# Reading the interface between a minibinder and an ArsR family regulator

The target is an ArsR family transcriptional regulator from Pseudomonadota, or possibly one domain of it: MNPEVMRASSAQAARVMQLLSHPDRLLILCLLSEGEFTVGEIEQRLELHQPMLSQHLNRLRQQNLVSTRREGKYIHYQLADERTEKIMNLLYSLYCHNAKSVETSV

The starting design is a 73-residue minibinder: MSPEEIKELEEKKELIEILLYAASTTLAELLAGIAEGIPPEENTPETRQFYRDAIAKLNKMYEETVAKLEAAQ

A model of the two together, with the target as the first chain:
């Protein structure tokens, strides 16, 4: 791998790990690893409430980990790029099975 | 193991290395009180534990990935 690409990948990985250290942002990124969702769908599925949900989504967007797509009057959120998707696909098995979306015990 | 499966494991190994570097660096900065990417109010025992757990999990995944690659050699 080109050294410049390695440094850029490390910076993005650091941003992912930093944002994942908050439980609500972990849940959001786990959900977005499964597909794209509107704000209302994220709120309902994760039981996250405004204004905190919008604050988290804004931080994720500002750090280029999520992006938006307009469909009519709805705004859909998704992981921003293939690199973020690869990072989250790896982390999914470590964290997202332990998130609220997976109920397992014994 | 197919060449495609080997390539995927090599890419996974490389990504784990990147994540280990990122998590280890961030934890060290939190412990030193100098993490610029994390607000001071988020430098909590819970956040530091997140990084310790992440490092442990990533190291285990790294060892498993390396073992699979070595077995394919």
């Amino acid at each position: 791998m080109n050294p410049e690409v390695m440094r850029a990948s490390s910076a993005q990985a650091a941003r992912v790990m930093q944002l994942l250290s908050h439980p609500d942002r972990l849940l959001i990124l786990c959900l977005l690893s499964e597909g794209e969702f509107t704000v209302g769908e994220i709120e309902q599925r994760l039981e996250l409430h405004q204004p905190m949900l919008s604050q988290h989504l804004n931080r994720l967007r500002q750090q280029n980990l999520v992006s938006t797509r307009r469909e009519g009057k709805y705004i859909h959120y998704q992981l921003a790029d293939e690199r973020t998707e690869k990072i989250m696909n790896l982390l999914y098995s470590l964290y997202c099975h332990n998130a609220k979306s997976v109920e397992t015990s014994v | 193991m197919s060449p495609e499966e080997i390539k995927e494991l090599e890419e996974k190994k490389e990504l784990i290395e990147i994540l280990l570097y990122a998590a280890s660096t961030t934890l060290a900065e939190l412990l030193a009180g100098i993490a610029e990417g994390i607000p001071p109010e988020e430098n909590t025992p819970e956040t530091r534990q997140f990084y310790r757990d992440a490092i442990a999990k990533l190291n285990k995944m790294y060892e498993e990935t390396v073992a699979k690659l070595e077995a394919a050699q």

The site is largely helical. Target residues A13, A14, M17, L20, I87, L90, L91, L94 and Y95 offer a mostly nonpolar surface, while Q18, S21, R25 and R59 add polar and charged groups. The binder lays two helices against this site, and the loop between them reaches the arginines.

All structures and binding effects described here are computed, and none has been measured in the laboratory. Each candidate carries one replacement and is compared with the reference, the best design up to that point.

## E42W

In the binder's loop, E42 forms salt bridges with target R25 and R59. What happens when tryptophan takes its place?

Predicted binding stays about the same, and the starting design remains the reference. W42 rests against target Q18 and S21 and hydrogen-bonds to S21, while binder G37 and I38 lose contact with Q18. The new interactions may roughly repay those given up.

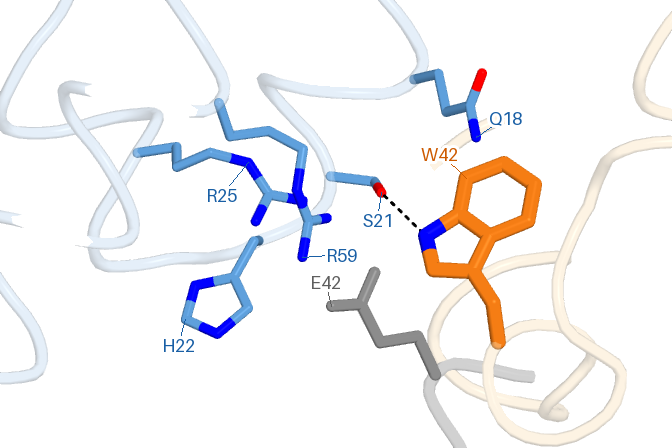
E42W is shown with the old side chain in gray, the new one in orange, and target Q18, S21, H22, R25 and R59 in blue. Each close-up shows one of several predicted models, with close polar atoms joined by dashes; the text follows the consensus of the predictions, so the two can differ.

## L58W

L58, on the binder's second helix, sits against target L94. How does a larger hydrophobic residue fare here?

Tryptophan is predicted to weaken binding greatly, so leucine stays. The candidate cannot be placed reliably on the target, which leaves no contacts to interpret. The ring may simply be too bulky.

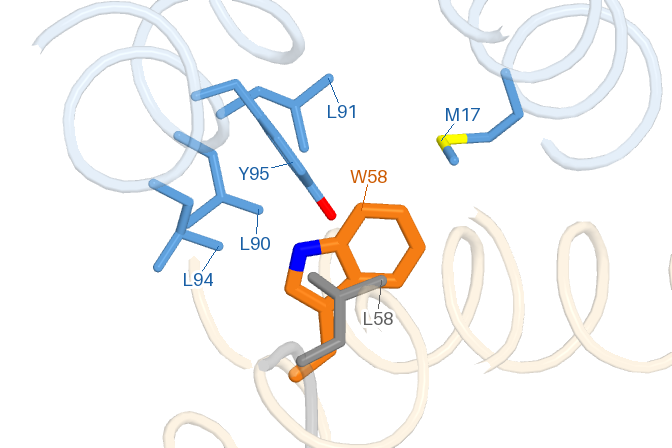
L58W appears with target M17, L90, L91, L94 and Y95.

## Y21Q

Y21, on the binder's first helix, touches target S10. Does exchanging it for glutamine matter?

The candidate is predicted to bind about as well and is not adopted. Q21 has no lasting partner, and binder L15, I18 and G37 lose their respective contacts with target K86, M6 and Q18. These contacts apparently contribute little.

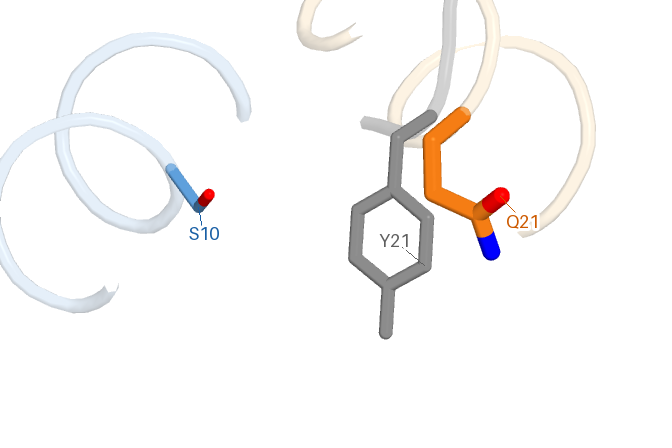
Y21Q is shown beside target S10.

## D53W

Binder D53, on the second helix, makes no consistent contact with the target. What does tryptophan do from this position?

It is predicted to weaken binding sharply and is dropped. W53 reaches target L94 and Y95, while binder G37 loses its backbone hydrogen bond to target Q18. The contacts do not explain the penalty, since harmless replacements lose that bond too.

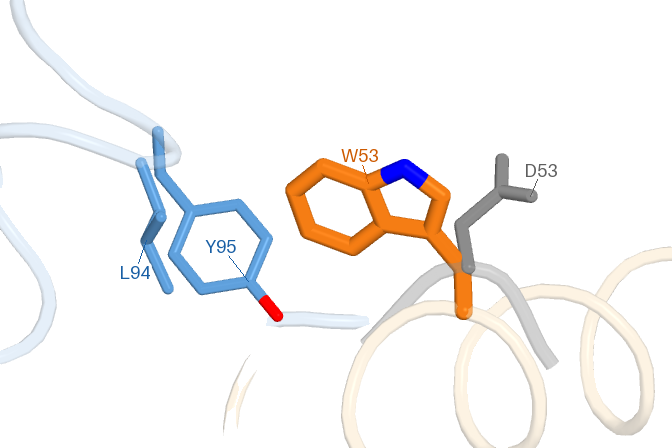
D53W appears with target L94 and Y95.

## Y21F

What if binder Y21, which touches target S10, keeps its ring but sheds its hydroxyl?

Predicted binding is essentially unchanged, and so is the reference. F21 makes no steady contact. As with glutamine, this suggests that touching S10 from here is dispensable.

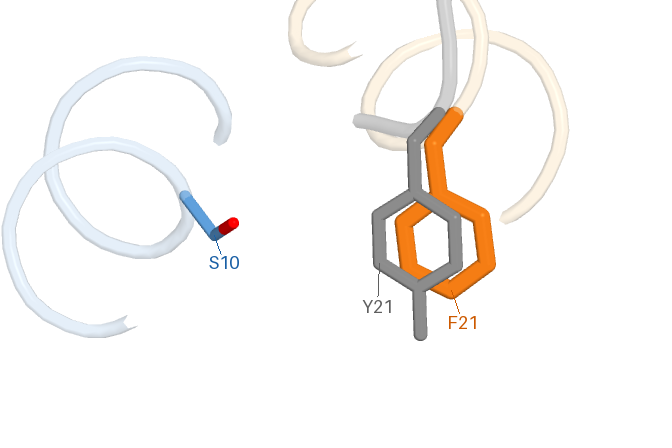
Y21F is shown beside target S10.

## I18L

Binder I18 lies on the first helix against target M6, S9 and S10. Does leucine, the same size but differently branched, behave differently?

It is predicted to bind similarly, and isoleucine stays. Of those partners L18 keeps only S9, while binder L19 gains target I87. This patch seems tolerant of modest repacking.

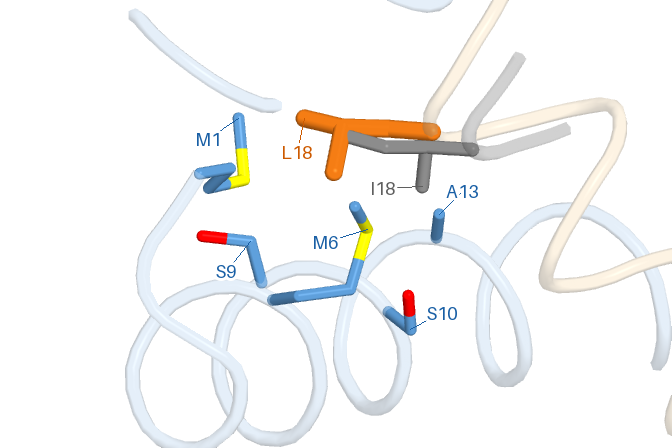
I18L appears with target M1, M6, S9, S10 and A13.

## I16H

On the binder's first helix, I16 meets target L90. Can histidine fill that role?

The candidate is predicted to bind far worse and is set aside. H16 still touches L90, but a polar ring is probably costly to bury against leucine, whose side chain offers no hydrogen bonds in exchange for displaced water.

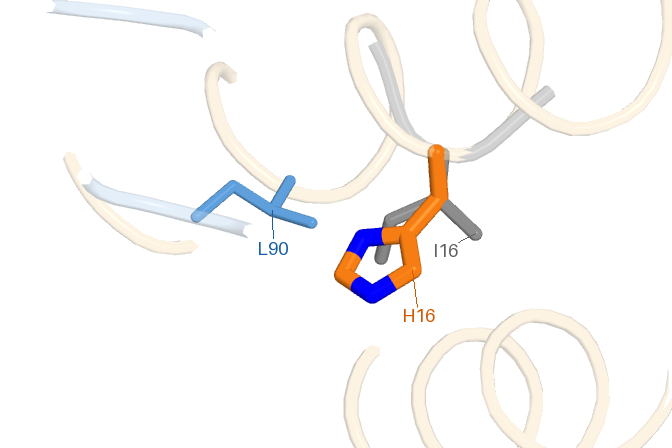
I16H is shown beside target L90.

## T26I

Binder T26, further along the first helix, has no regular target partner. What follows when it becomes isoleucine?

The replacement is predicted to strengthen binding, and this candidate becomes the reference. I26 settles against target M17 and Q18, although binder G37 and Y51 lose their hydrogen bonds to Q18. The added nonpolar packing likely outweighs those losses.

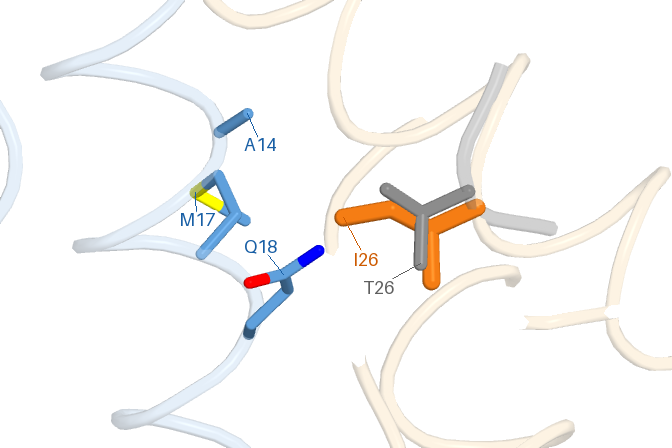
T26I appears with target A14, M17 and Q18.

## E8K

Binder E8 sits early in the first helix, away from the target. Does reversing its charge have an effect?

Predicted binding hardly moves, so the replacement is not kept. K8 also finds no partner, though binder I18 gains target M1. The charge is probably too distant to matter.

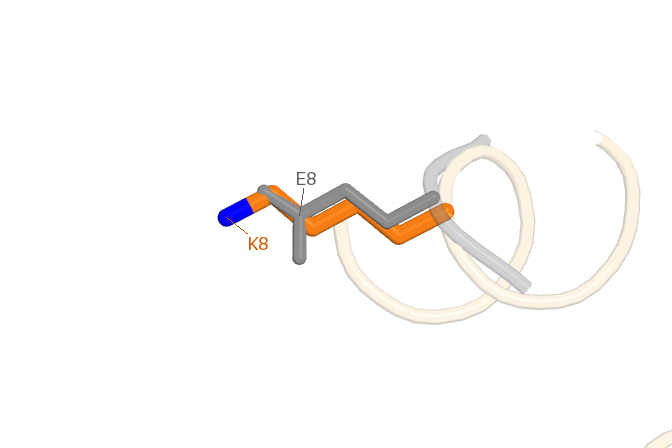
E8K is shown with no target residue near enough to draw.

## F50Y

In the reference, F50 on the binder's second helix contacts target L20, S21 and Y95. What does adding a hydroxyl bring?

Tyrosine is predicted to weaken binding, and phenylalanine stays. Y50 keeps those partners, adds target M17 and hydrogen-bonds to its backbone. Binder Y51 regains its bond to target Q18, and binder I26 shifts from target M17 to A14. Burying the hydroxyl may cost more than the new bonds return.

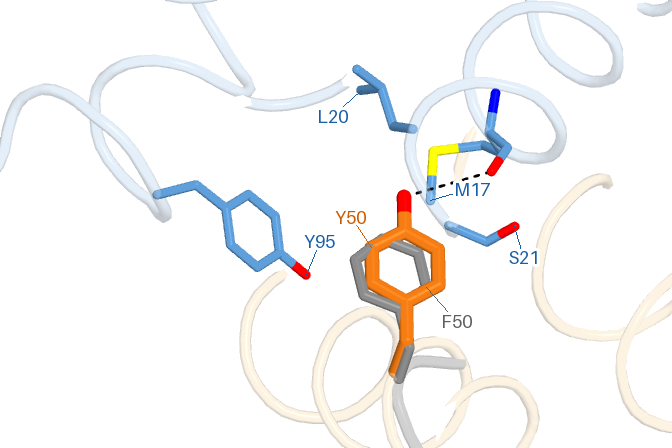
F50Y appears with target M17, L20, S21 and Y95.

## I16V

How does the contact between binder I16 and target L90 respond to the shorter valine?

The candidate is predicted to bind about equally well, and the reference stands. V16 still meets L90, binder K57 gains target Y95, and binder E36 forms a backbone hydrogen bond to target Q18. Set beside histidine, valine suggests that aliphatic character matters more here than exact size.

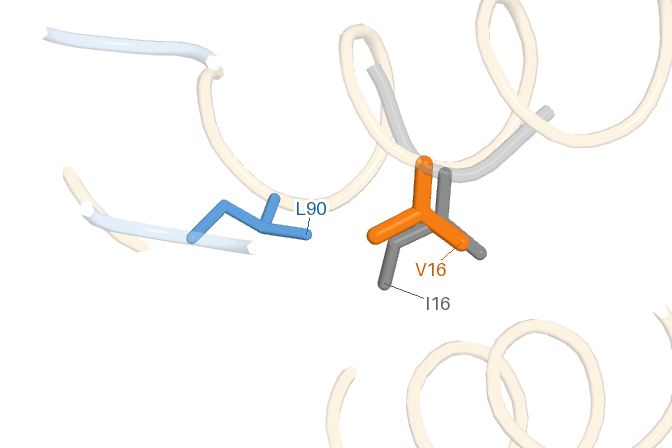
I16V is shown beside target L90.

## A54F

Binder A54, on the second helix, only grazes target M17 and Y95. What comes of putting phenylalanine there?

No clear change in binding is predicted, so alanine remains. F54 contacts target M17, L91, L94 and Y95, with a backbone hydrogen bond to Y95. Binder A22 and A23 also reach M17, while binder F50 loses target S21. The cost of accommodating the ring may cancel its extra packing.

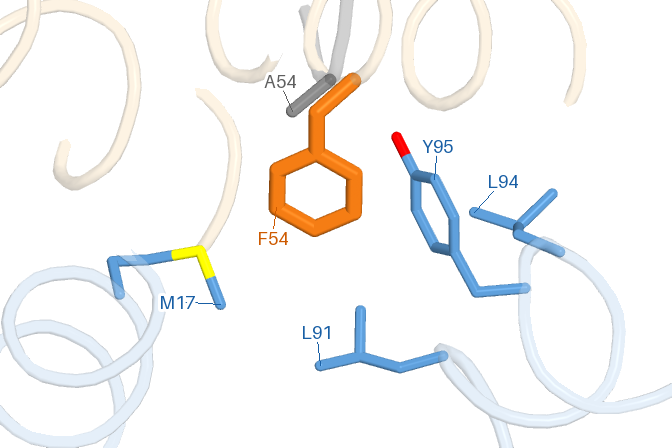
A54F appears with target M17, L91, L94 and Y95.

## Y51F

In the reference, Y51 on the binder's second helix lies against target M17 and S21 and hydrogen-bonds to the M17 backbone. What happens without its hydroxyl?

The candidate is predicted to bind better and takes over as the reference. F51 keeps both packing partners, and binder I26 moves from target M17 to A14. As at position 50, a plain ring may suit this surface because it avoids stripping water from a hydroxyl.

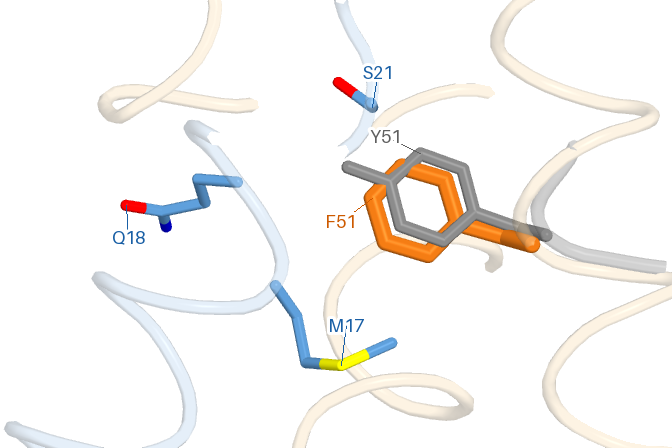
Y51F is shown with target M17, Q18 and S21.

## K57N

K57, on the binder's second helix, leans on target L94. How does the shorter, uncharged asparagine compare?

Predicted binding holds level, and lysine is retained. N57 still touches L94, and binder E14 picks up target M1. Neither lysine's charge nor its full length seems essential.

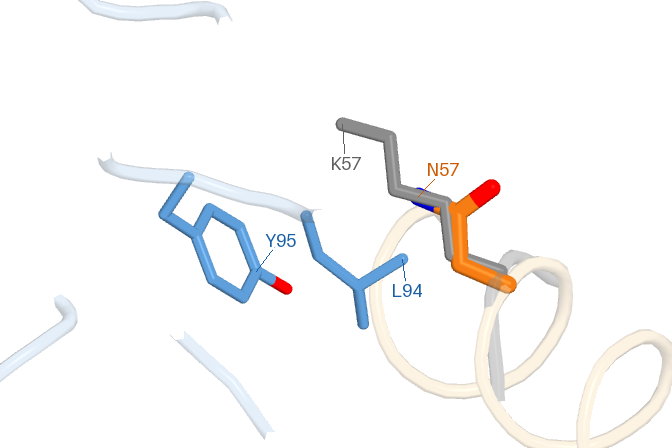
K57N appears with target L94 and Y95.

## L58R

Can arginine, with its long chain and charged tip, stand in for binder L58 against target L94?

This candidate is predicted to bind much worse and is discarded. R58 loses L94 and only brushes target L91 and Y95, although binder K12, E14 and L15 gain contacts elsewhere. A charge likely fits poorly among these nonpolar residues. Together with tryptophan, arginine points to a need for moderate size and hydrophobic character.

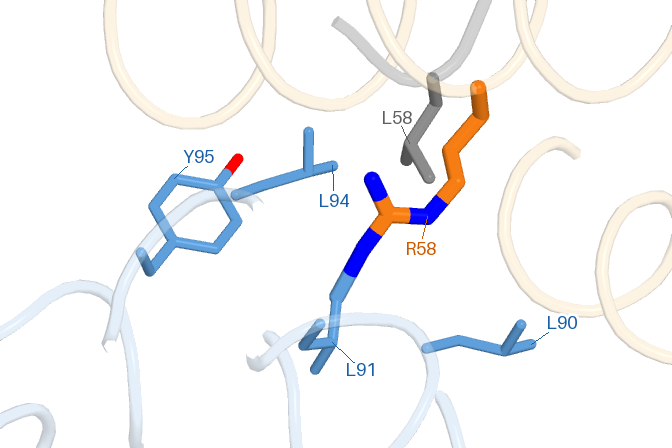
L58R is shown with target L90, L91, L94 and Y95.

## K57V

Binder K57 touches the hydrophobic target L94. What does valine make of that pairing?

It is predicted to weaken binding, leaving the reference unchanged. V57 keeps the contact, but neighboring binder L58 loses its own with L94. Since asparagine is tolerated, valine's branching close to the backbone may be what disturbs the helix or its packing.

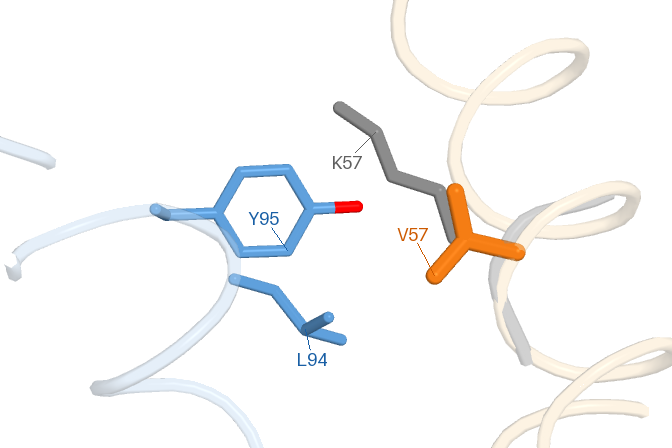
K57V appears with target L94 and Y95.

## T26I+Y51F

The best design in the series carries T26I+Y51F and is predicted to bind far better than the start, with a confidently modeled interface.

Its sequence is: MSPEEIKELEEKKELIEILLYAASTILAELLAGIAEGIPPEENTPETRQFFRDAIAKLNKMYEETVAKLEAAQ

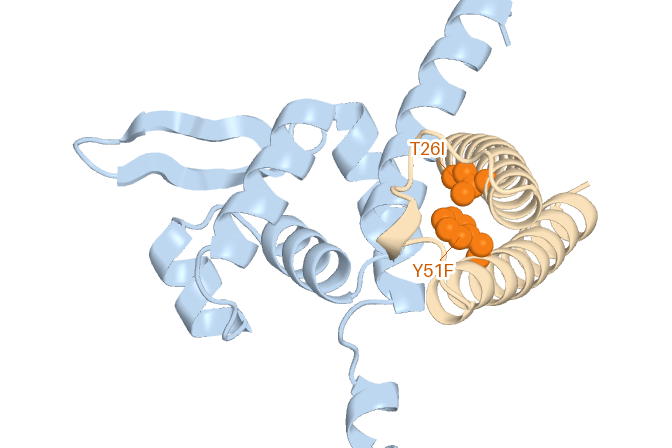
The whole complex shows the target in pale blue and the binder in pale orange, with the T26I+Y51F side chains as orange spheres.

## What this target wants from a binder

The predictions favor a nonpolar face spread over both binder helices. On the first, L15, I16, I18, L19 and A22 supply aliphatic packing, with isoleucine or valine suiting position 16. Isoleucine at 26 extends that face to target A14 and Q18.

On the second helix, phenylalanine is favored over tyrosine at both 50 and 51, near target M17 and S21. Leucine is preferred at 58, where it joins binder K57 and M61 around target L94. In the loop, E42 pairs with target R25 and R59, though tryptophan serves about equally through other contacts. Binder positions 8 and 21 appear permissive.

The predictions argue against histidine at binder position 16, tryptophan at 53, valine at 57, and bulky or charged residues at 58. They favor well-fitted hydrophobic side chains, and an extra contact or hydrogen bond does not by itself improve predicted binding.